# Reshaping a minibinder for a Pedobacter protein

The binder covers a surface where helices and neighbouring loops of the target present phenylalanines, exposed backbone and a few charged side chains. The target is a uracil-DNA glycosylase-like domain-containing protein from Pedobacter, and the binder is a 72-residue minibinder. All structures and binding effects here are computed, not measured.

Target sequence: MYSVTEISRQYQPAKVLLLFVSEAPGGGDKHFYLGNTNLFRTIYLAFSEVFGDFKSVEDFLQFFKGTGCFLEHLTCTPIDKSSVKIRKNQRQGGIEQLAHKIRTYQPRLIMILMKSIEQEVKESIDLSGLSFIEEIAVTCYPAGTESNRLACIRDTRVIISKLASILT

Starting binder: MSAAERDAEFREKARILKRVLEQAPPRNSEEFRRDLAALKEFERRYSSSPDLTEIQRERLAVIKKVVKKFSQ

This is the structural model for those sequences.
Amino acid sequence: MYSVTEISRQYQPAKVLLLFVSEAPGGGDKHFYLGNTNLFRTIYLAFSEVFGDFKSVEDFLQFFKGTGCFLEHLTCTPIDKSSVKIRKNQRQGGIEQLAHKIRTYQPRLIMILMKSIEQEVKESIDLSGLSFIEEIAVTCYPAGTESNRLACIRDTRVIISKLASILT
Amino acid sequence: MSAAERDAEFREKARILKRVLEQAPPRNSEEFRRDLAALKEFERRYSSSPDLTEIQRERLAVIKKVVKKFSQ
């Protein structure tokens, strides 16, 4: 079975400038880097509003990579939504692995894609020992309400504007 | 200039912005210089316009930052 890391491997930039962090990989055959998630469509739209239409999922993913963007997850496995306690334990269990990734990537900007994971992701950032981060931003996960989707789109456009200042 | 003509110009400059960002270093080709110059002139022309949509303002802000970054 292909791992989440193998799906994303070809899209990892040499230098990560902007790291997006979501809660968990998708279940089944769903993954951001397959272009088949709600999160993907939301981020795609935000980038399209700034840069104009992309010709394909692949065209977008190469642009995303080329501008120094990458996406990671707090947890290594899909979330168990059956219990608030189990879900909270999964989030906490992801803190160390995410800290290692953040230390490895050395991002300048981080966008946290769900308010409910903000604490765990900030703990990962602290544990990573990262000395130079210009901004940590937080937005709504783009599901449930139109308001959440619109906020995520707007906040993504804002962080794209900050990314533009640090491009290499 | 009509709102439709402004929208068309912003769409054209979005394509140029994307093309500028797609170039790998070194960024010194004639096409890169021509594209960056077009963005710089566009930025100058629209630097104080009050009638832009939210997306147009945000696109312009990104163009300004890219022009600043790559002009040095």

The binder's first helix lies against target F51, F54 and F63, while its third reaches target V50, R157 and S161. Each trial mutates the current lead, the best binder so far, and is judged against it.

## K to Q at position 18, E to S at 22, E to D at 58

How do these mutations affect recognition of the target? Predicted recognition improves, and this variant becomes the current lead.

In the first helix, Q18 keeps lysine's packing against target F54 and F63 and extends its backbone hydrogen bonding from target D53 to F51 and G52. S22 removes a negative charge near target D59, plausibly easing repulsion. In the third helix, D58 preserves the salt bridge to target R157. The trial cannot apportion the credit.

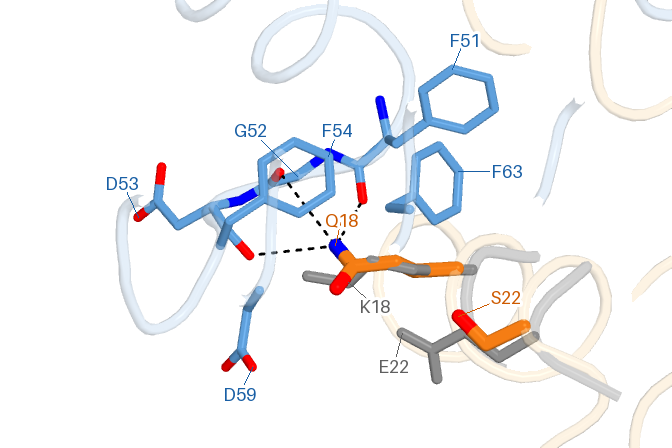
Binder K to Q at position 18 and E to S at 22, with old side chains gray, new ones orange and target residues, including F51, D53, D59 and F63, blue. Throughout, dashed lines are the polar contacts of just the one model drawn; the discussion ignores those that don't recur across predictions.

## L to V at position 21

Would you expect valine here to help engage the target? Yes, it is predicted to help, and it is carried forward.

Like leucine, it nestles against target F51, F63 and L167. Elsewhere, binder L17 gains contact with target V50 and binder Q23 bonds to the backbone of target T168, while some other contacts disappear. The smaller side chain may let the first helix settle more comfortably.

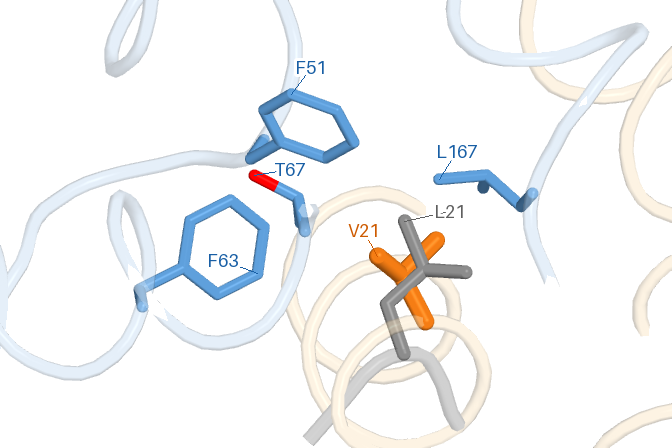
L to V at position 21, beside target F51, F63, T67 and L167.

## A to S at position 14

Any binding penalty from serine here? Yes, a penalty is predicted.

Both side chains only graze target F51 and G52, so local contacts explain little. The cost may be indirect, since the newly gained contacts of binder L17 and Q23 are lost.

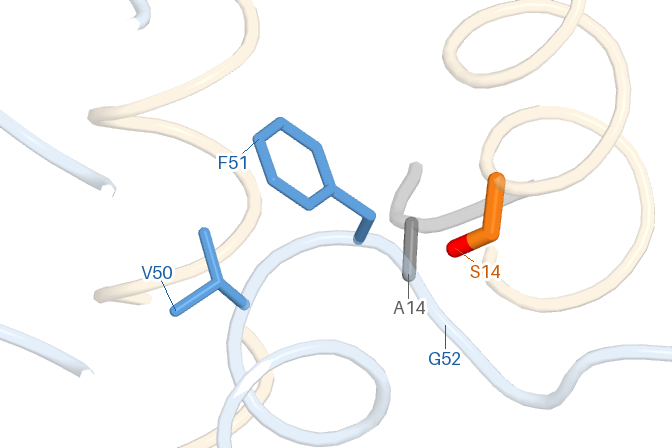
A to S at position 14, with target V50, F51 and G52.

## E to Y at position 54, D to T at 58, F to V at 70

Do these mutations reduce binding? Yes, predicted binding falls sharply.

In the current lead, the two acids pair with the target's R154 and R157 patch, and binder F70 rests on target L167. The variant cannot be placed reliably. Lost charge pairing and reduced packing are both possible causes.

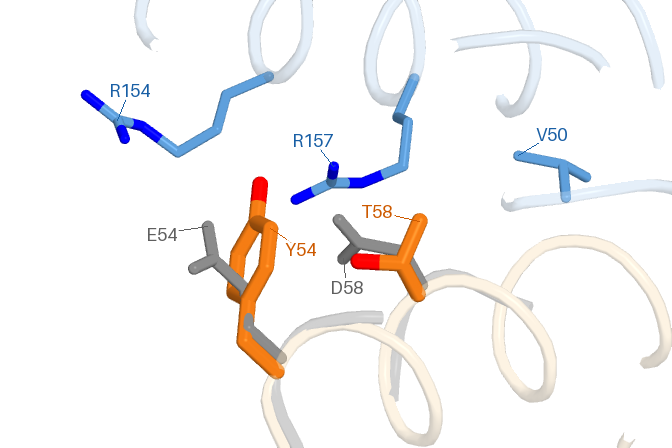
E to Y at position 54 and D to T at 58, laid onto the earlier pose near target V50, R154 and R157.

## Q to E at position 18, K to T at 65, F to V at 70

What does this combination mean for binding? Reduced binding is predicted.

The binder docks differently: residue 18 moves from the target's phenylalanines to its A164 and S165, residue 65 crosses to target F63, G66 and T67, and residue 70 leaves target L167. No single mutation can be blamed.

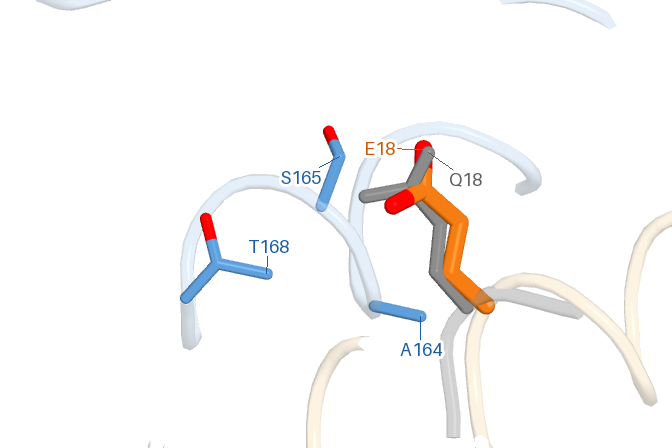
Q to E at position 18 near target A164, S165 and T168, with the old binder laid onto the new pose.

## K to R at position 69

What does arginine here do for recognition? Modelled recognition looks essentially the same, so lysine stays.

Arginine still touches target I166 and trades packing against target L167 for a hydrogen bond to its backbone, apparently an even exchange.

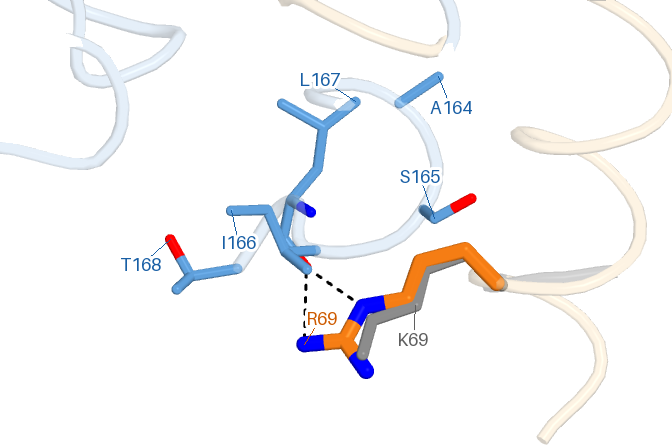
K to R at position 69, beside target A164 through T168.

## L to I at position 17

Should isoleucine here help the binder engage? No, it is expected to hinder engagement.

Leucine reaches target V50 and F51, whereas isoleucine reaches only F51, which binder V21 now stops touching. Branching closer to the backbone may spoil the fit.

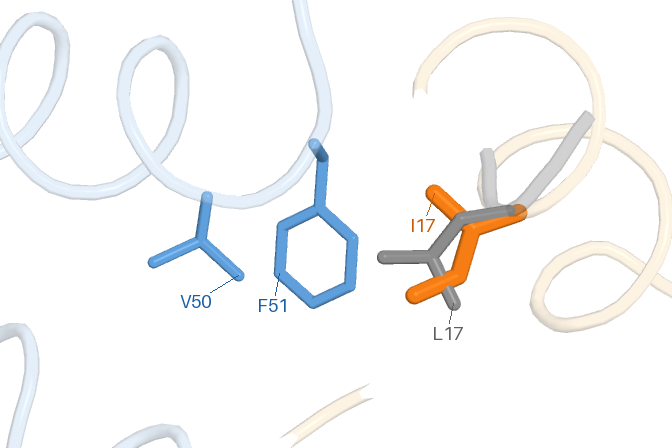
L to I at position 17, beside target V50 and F51.

## Q to K at position 18

Any penalty for restoring lysine? None is predicted, and no bonus either, so glutamine stays.

Lysine lies against target F51, F54 and F63 and keeps the backbone bond to target D53, though not that to F51. This hints that the first trial's gain owes more to its other mutations, although binder position 21 has since changed.

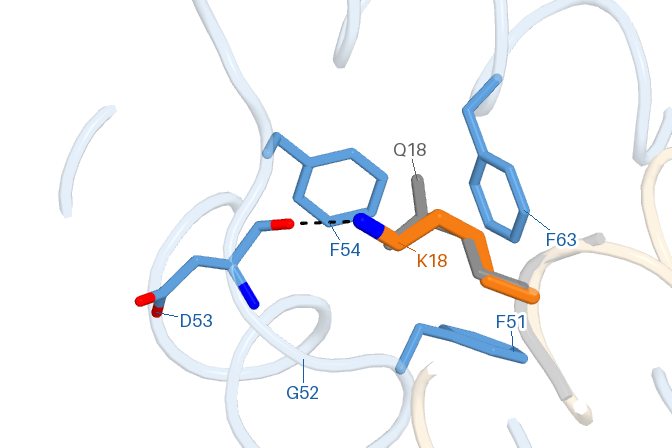
Q to K at position 18, with target F51, D53, F54 and F63.

## E to Q at position 54

Does glutamine here reduce binding? No, predicted binding holds, and the current lead stands.

Salt bridges to target R154 and R157 give way to a glancing contact with R157. Such bridges can contribute little when water competes for the charges, which may apply here.

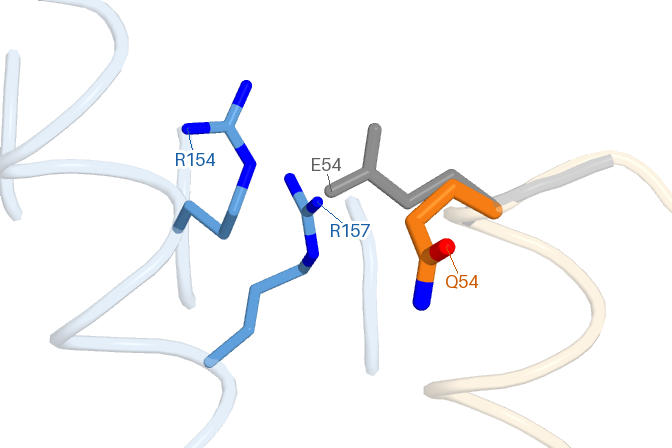
E to Q at position 54, with target R154 and R157.

## Q to I at position 18, K to E at 65, F to H at 70

How would you sum up this variant? Its predicted binding is greatly reduced.

No dependable pose emerges. Isoleucine cannot supply glutamine's side-chain hydrogen bonds, glutamate reverses the charge beside target S161, and histidine offers target L167 a more polar ring. Any of these could contribute.

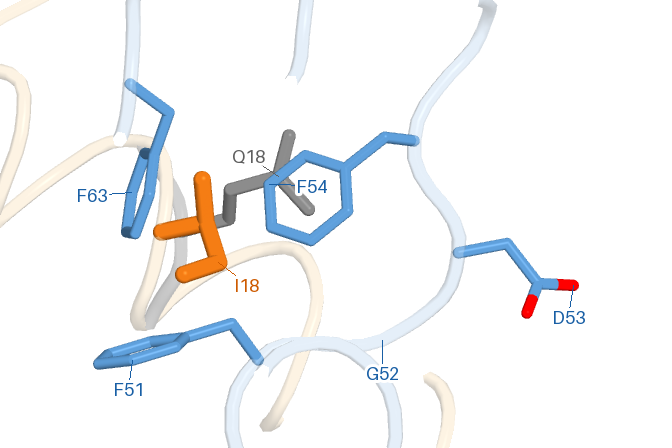
Q to I at position 18, laid onto the earlier pose near target F51, D53, F54 and F63.

## V to L at position 62

How does leucine here influence recognition? Predicted recognition suffers.

Valine fits among target V50, F51, I160 and S161. Leucine loses the S161 contact, and binder D58 stops packing against target R157. The extra bulk may nudge the third helix out of its seat.

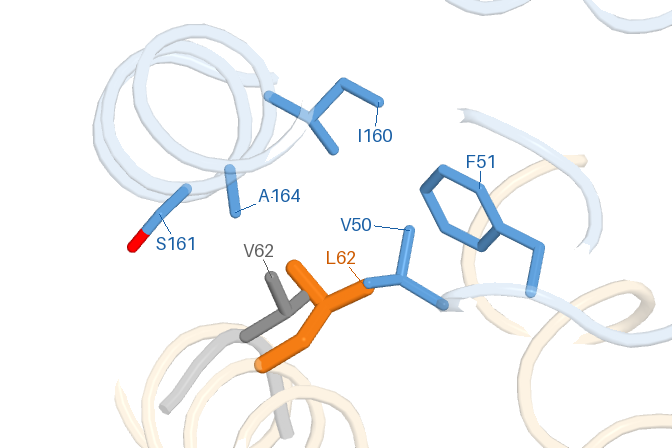
V to L at position 62, among target V50, F51, I160 and S161.

## A to Q at position 14, E to Y at 54, I to P at 55

Would you expect these mutations to aid engagement? No, they are predicted to hinder it severely.

The binder adopts another pose, with its Q14 at target A164 and L167, its Y54 lacking a steady partner and its residue 55 away from target E49. Proline may disturb the third helix, but its effect is not isolated.

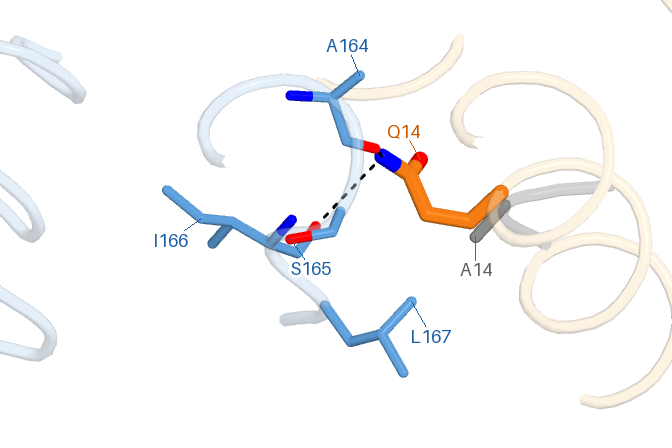
A to Q at position 14 near target A164 through L167, with the old binder laid onto the new pose.

## L to P at position 17

Any penalty from proline here? Yes, a large one is predicted.

Packing against target V50 and F51 disappears, the pose shifts, and binder Q18 loses its bonds to target F51 and D53. Proline lacks the backbone hydrogen a helix uses, so it probably distorts the first helix too.

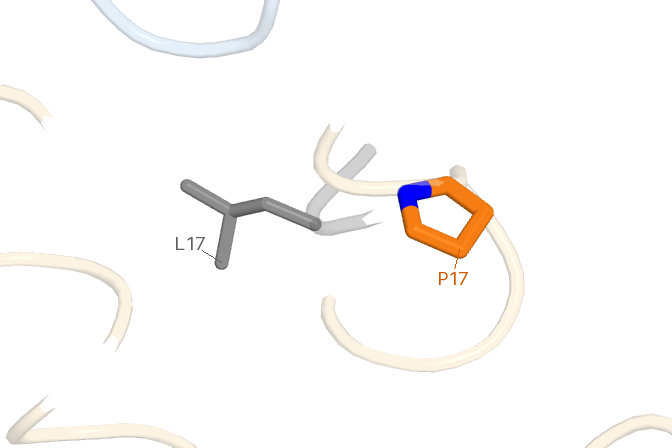
L to P at position 17, with the old binder laid onto the new pose and no target residue near enough to draw.

## D to K at position 58

Does lysine here weaken binding? Yes, computed binding drops steeply.

Aspartate forms a salt bridge with target R157, while lysine finds no lasting contact. The reversal likely turns attraction into repulsion.

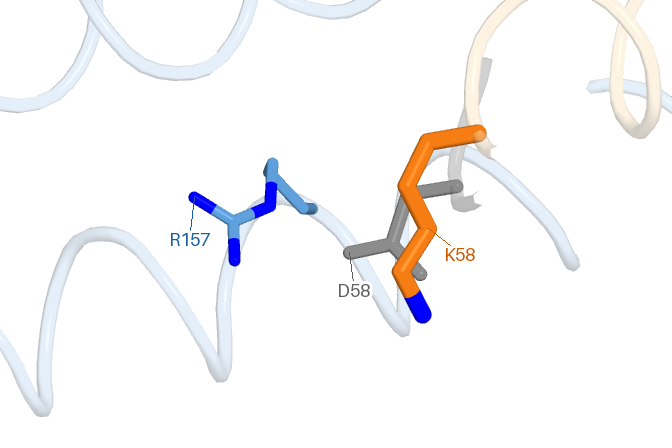
D to K at position 58, with target R157.

## Q to L at position 18

What is the consequence of leucine here? Much weaker binding is predicted.

The variant has no trustworthy pose. Glutamine and lysine both donate a hydrogen bond to the backbone of target D53, which leucine's side chain cannot do. Hydrophobic bulk alone seems insufficient, despite the nearby phenylalanines.

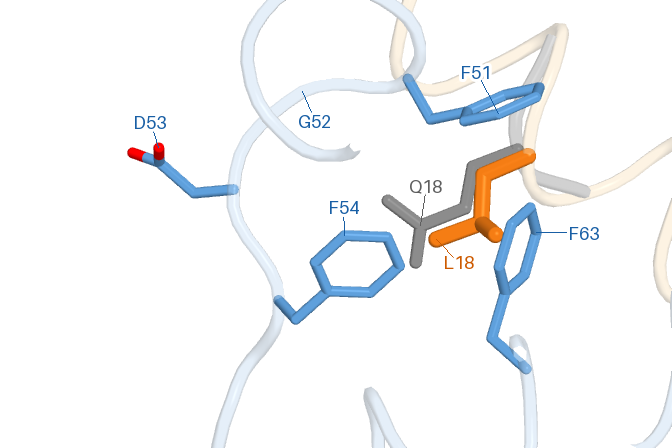
Q to L at position 18, laid onto the earlier pose near target F51, D53, F54 and F63.

## K to P at position 65

What happens to recognition with proline here? It looks essentially unchanged in the prediction, and lysine stays.

Proline gives up the hydrogen bond to target S161 but touches target A164 and S165. That bond appears dispensable, though the contacts do not explain why this helix tolerates proline.

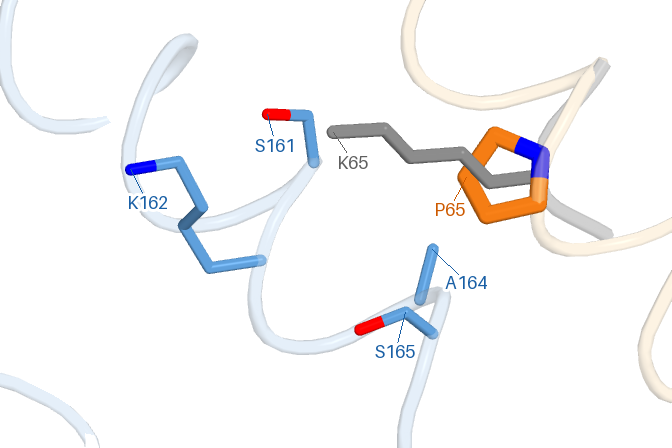
K to P at position 65, beside target S161, K162, A164 and S165.

## E to A at position 54

Would alanine here help engagement? No, predicted engagement seems unaffected, so glutamate stays.

Alanine loses the salt bridges to target R154 and R157 and merely brushes the latter. As with glutamine, the charge appears optional.

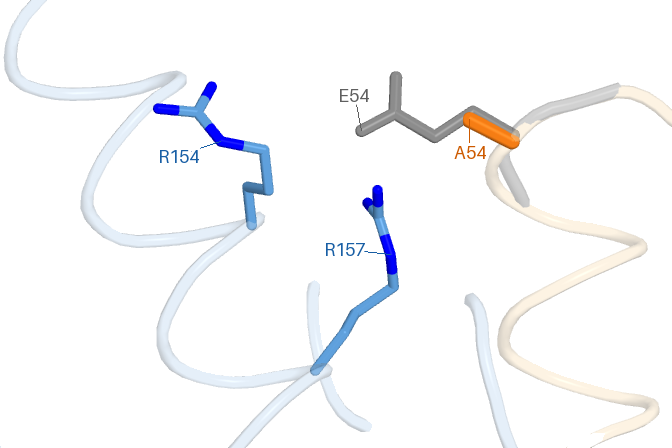
E to A at position 54, with target R154 and R157.

## What this target wants from a binder

The best design comes from the second trial. It carries Q18, V21, S22 and D58 and is predicted to bind far better than the start.

Final binder: MSAAERDAEFREKARILQRVVSQAPPRNSEEFRRDLAALKEFERRYSSSPDLTEIQRDRLAVIKKVVKKFSQ

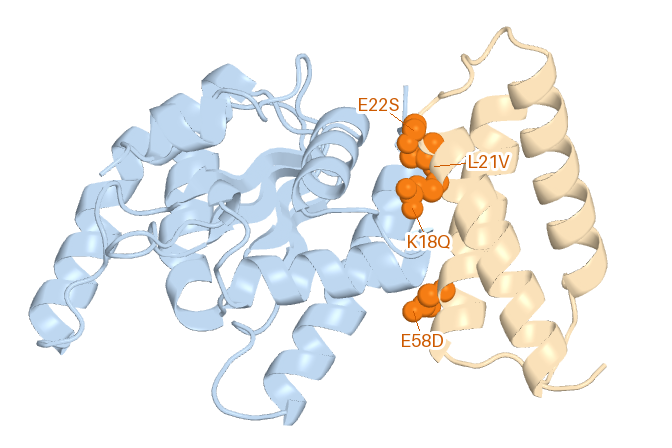
The final complex, with the target pale blue, the binder pale orange and side chains that differ from the start as orange spheres.

The predictions favor closely fitted hydrophobic side chains around target F51: leucine at binder position 17 and valine at 21 and 62. Even similar replacements fare worse. Binder position 18 suits glutamine or lysine, which can lie along aromatic rings while donating a hydrogen bond to the target's backbone. An acid at binder position 58 complements target R157, and serine at 22 may help by avoiding repulsion from target D59.

Binder positions 54, 65 and 69 tolerate the single mutations tried. The predictions argue against serine at 14, isoleucine at 17 and leucine at 62, and most strongly against proline at 17, leucine at 18 and lysine at 58.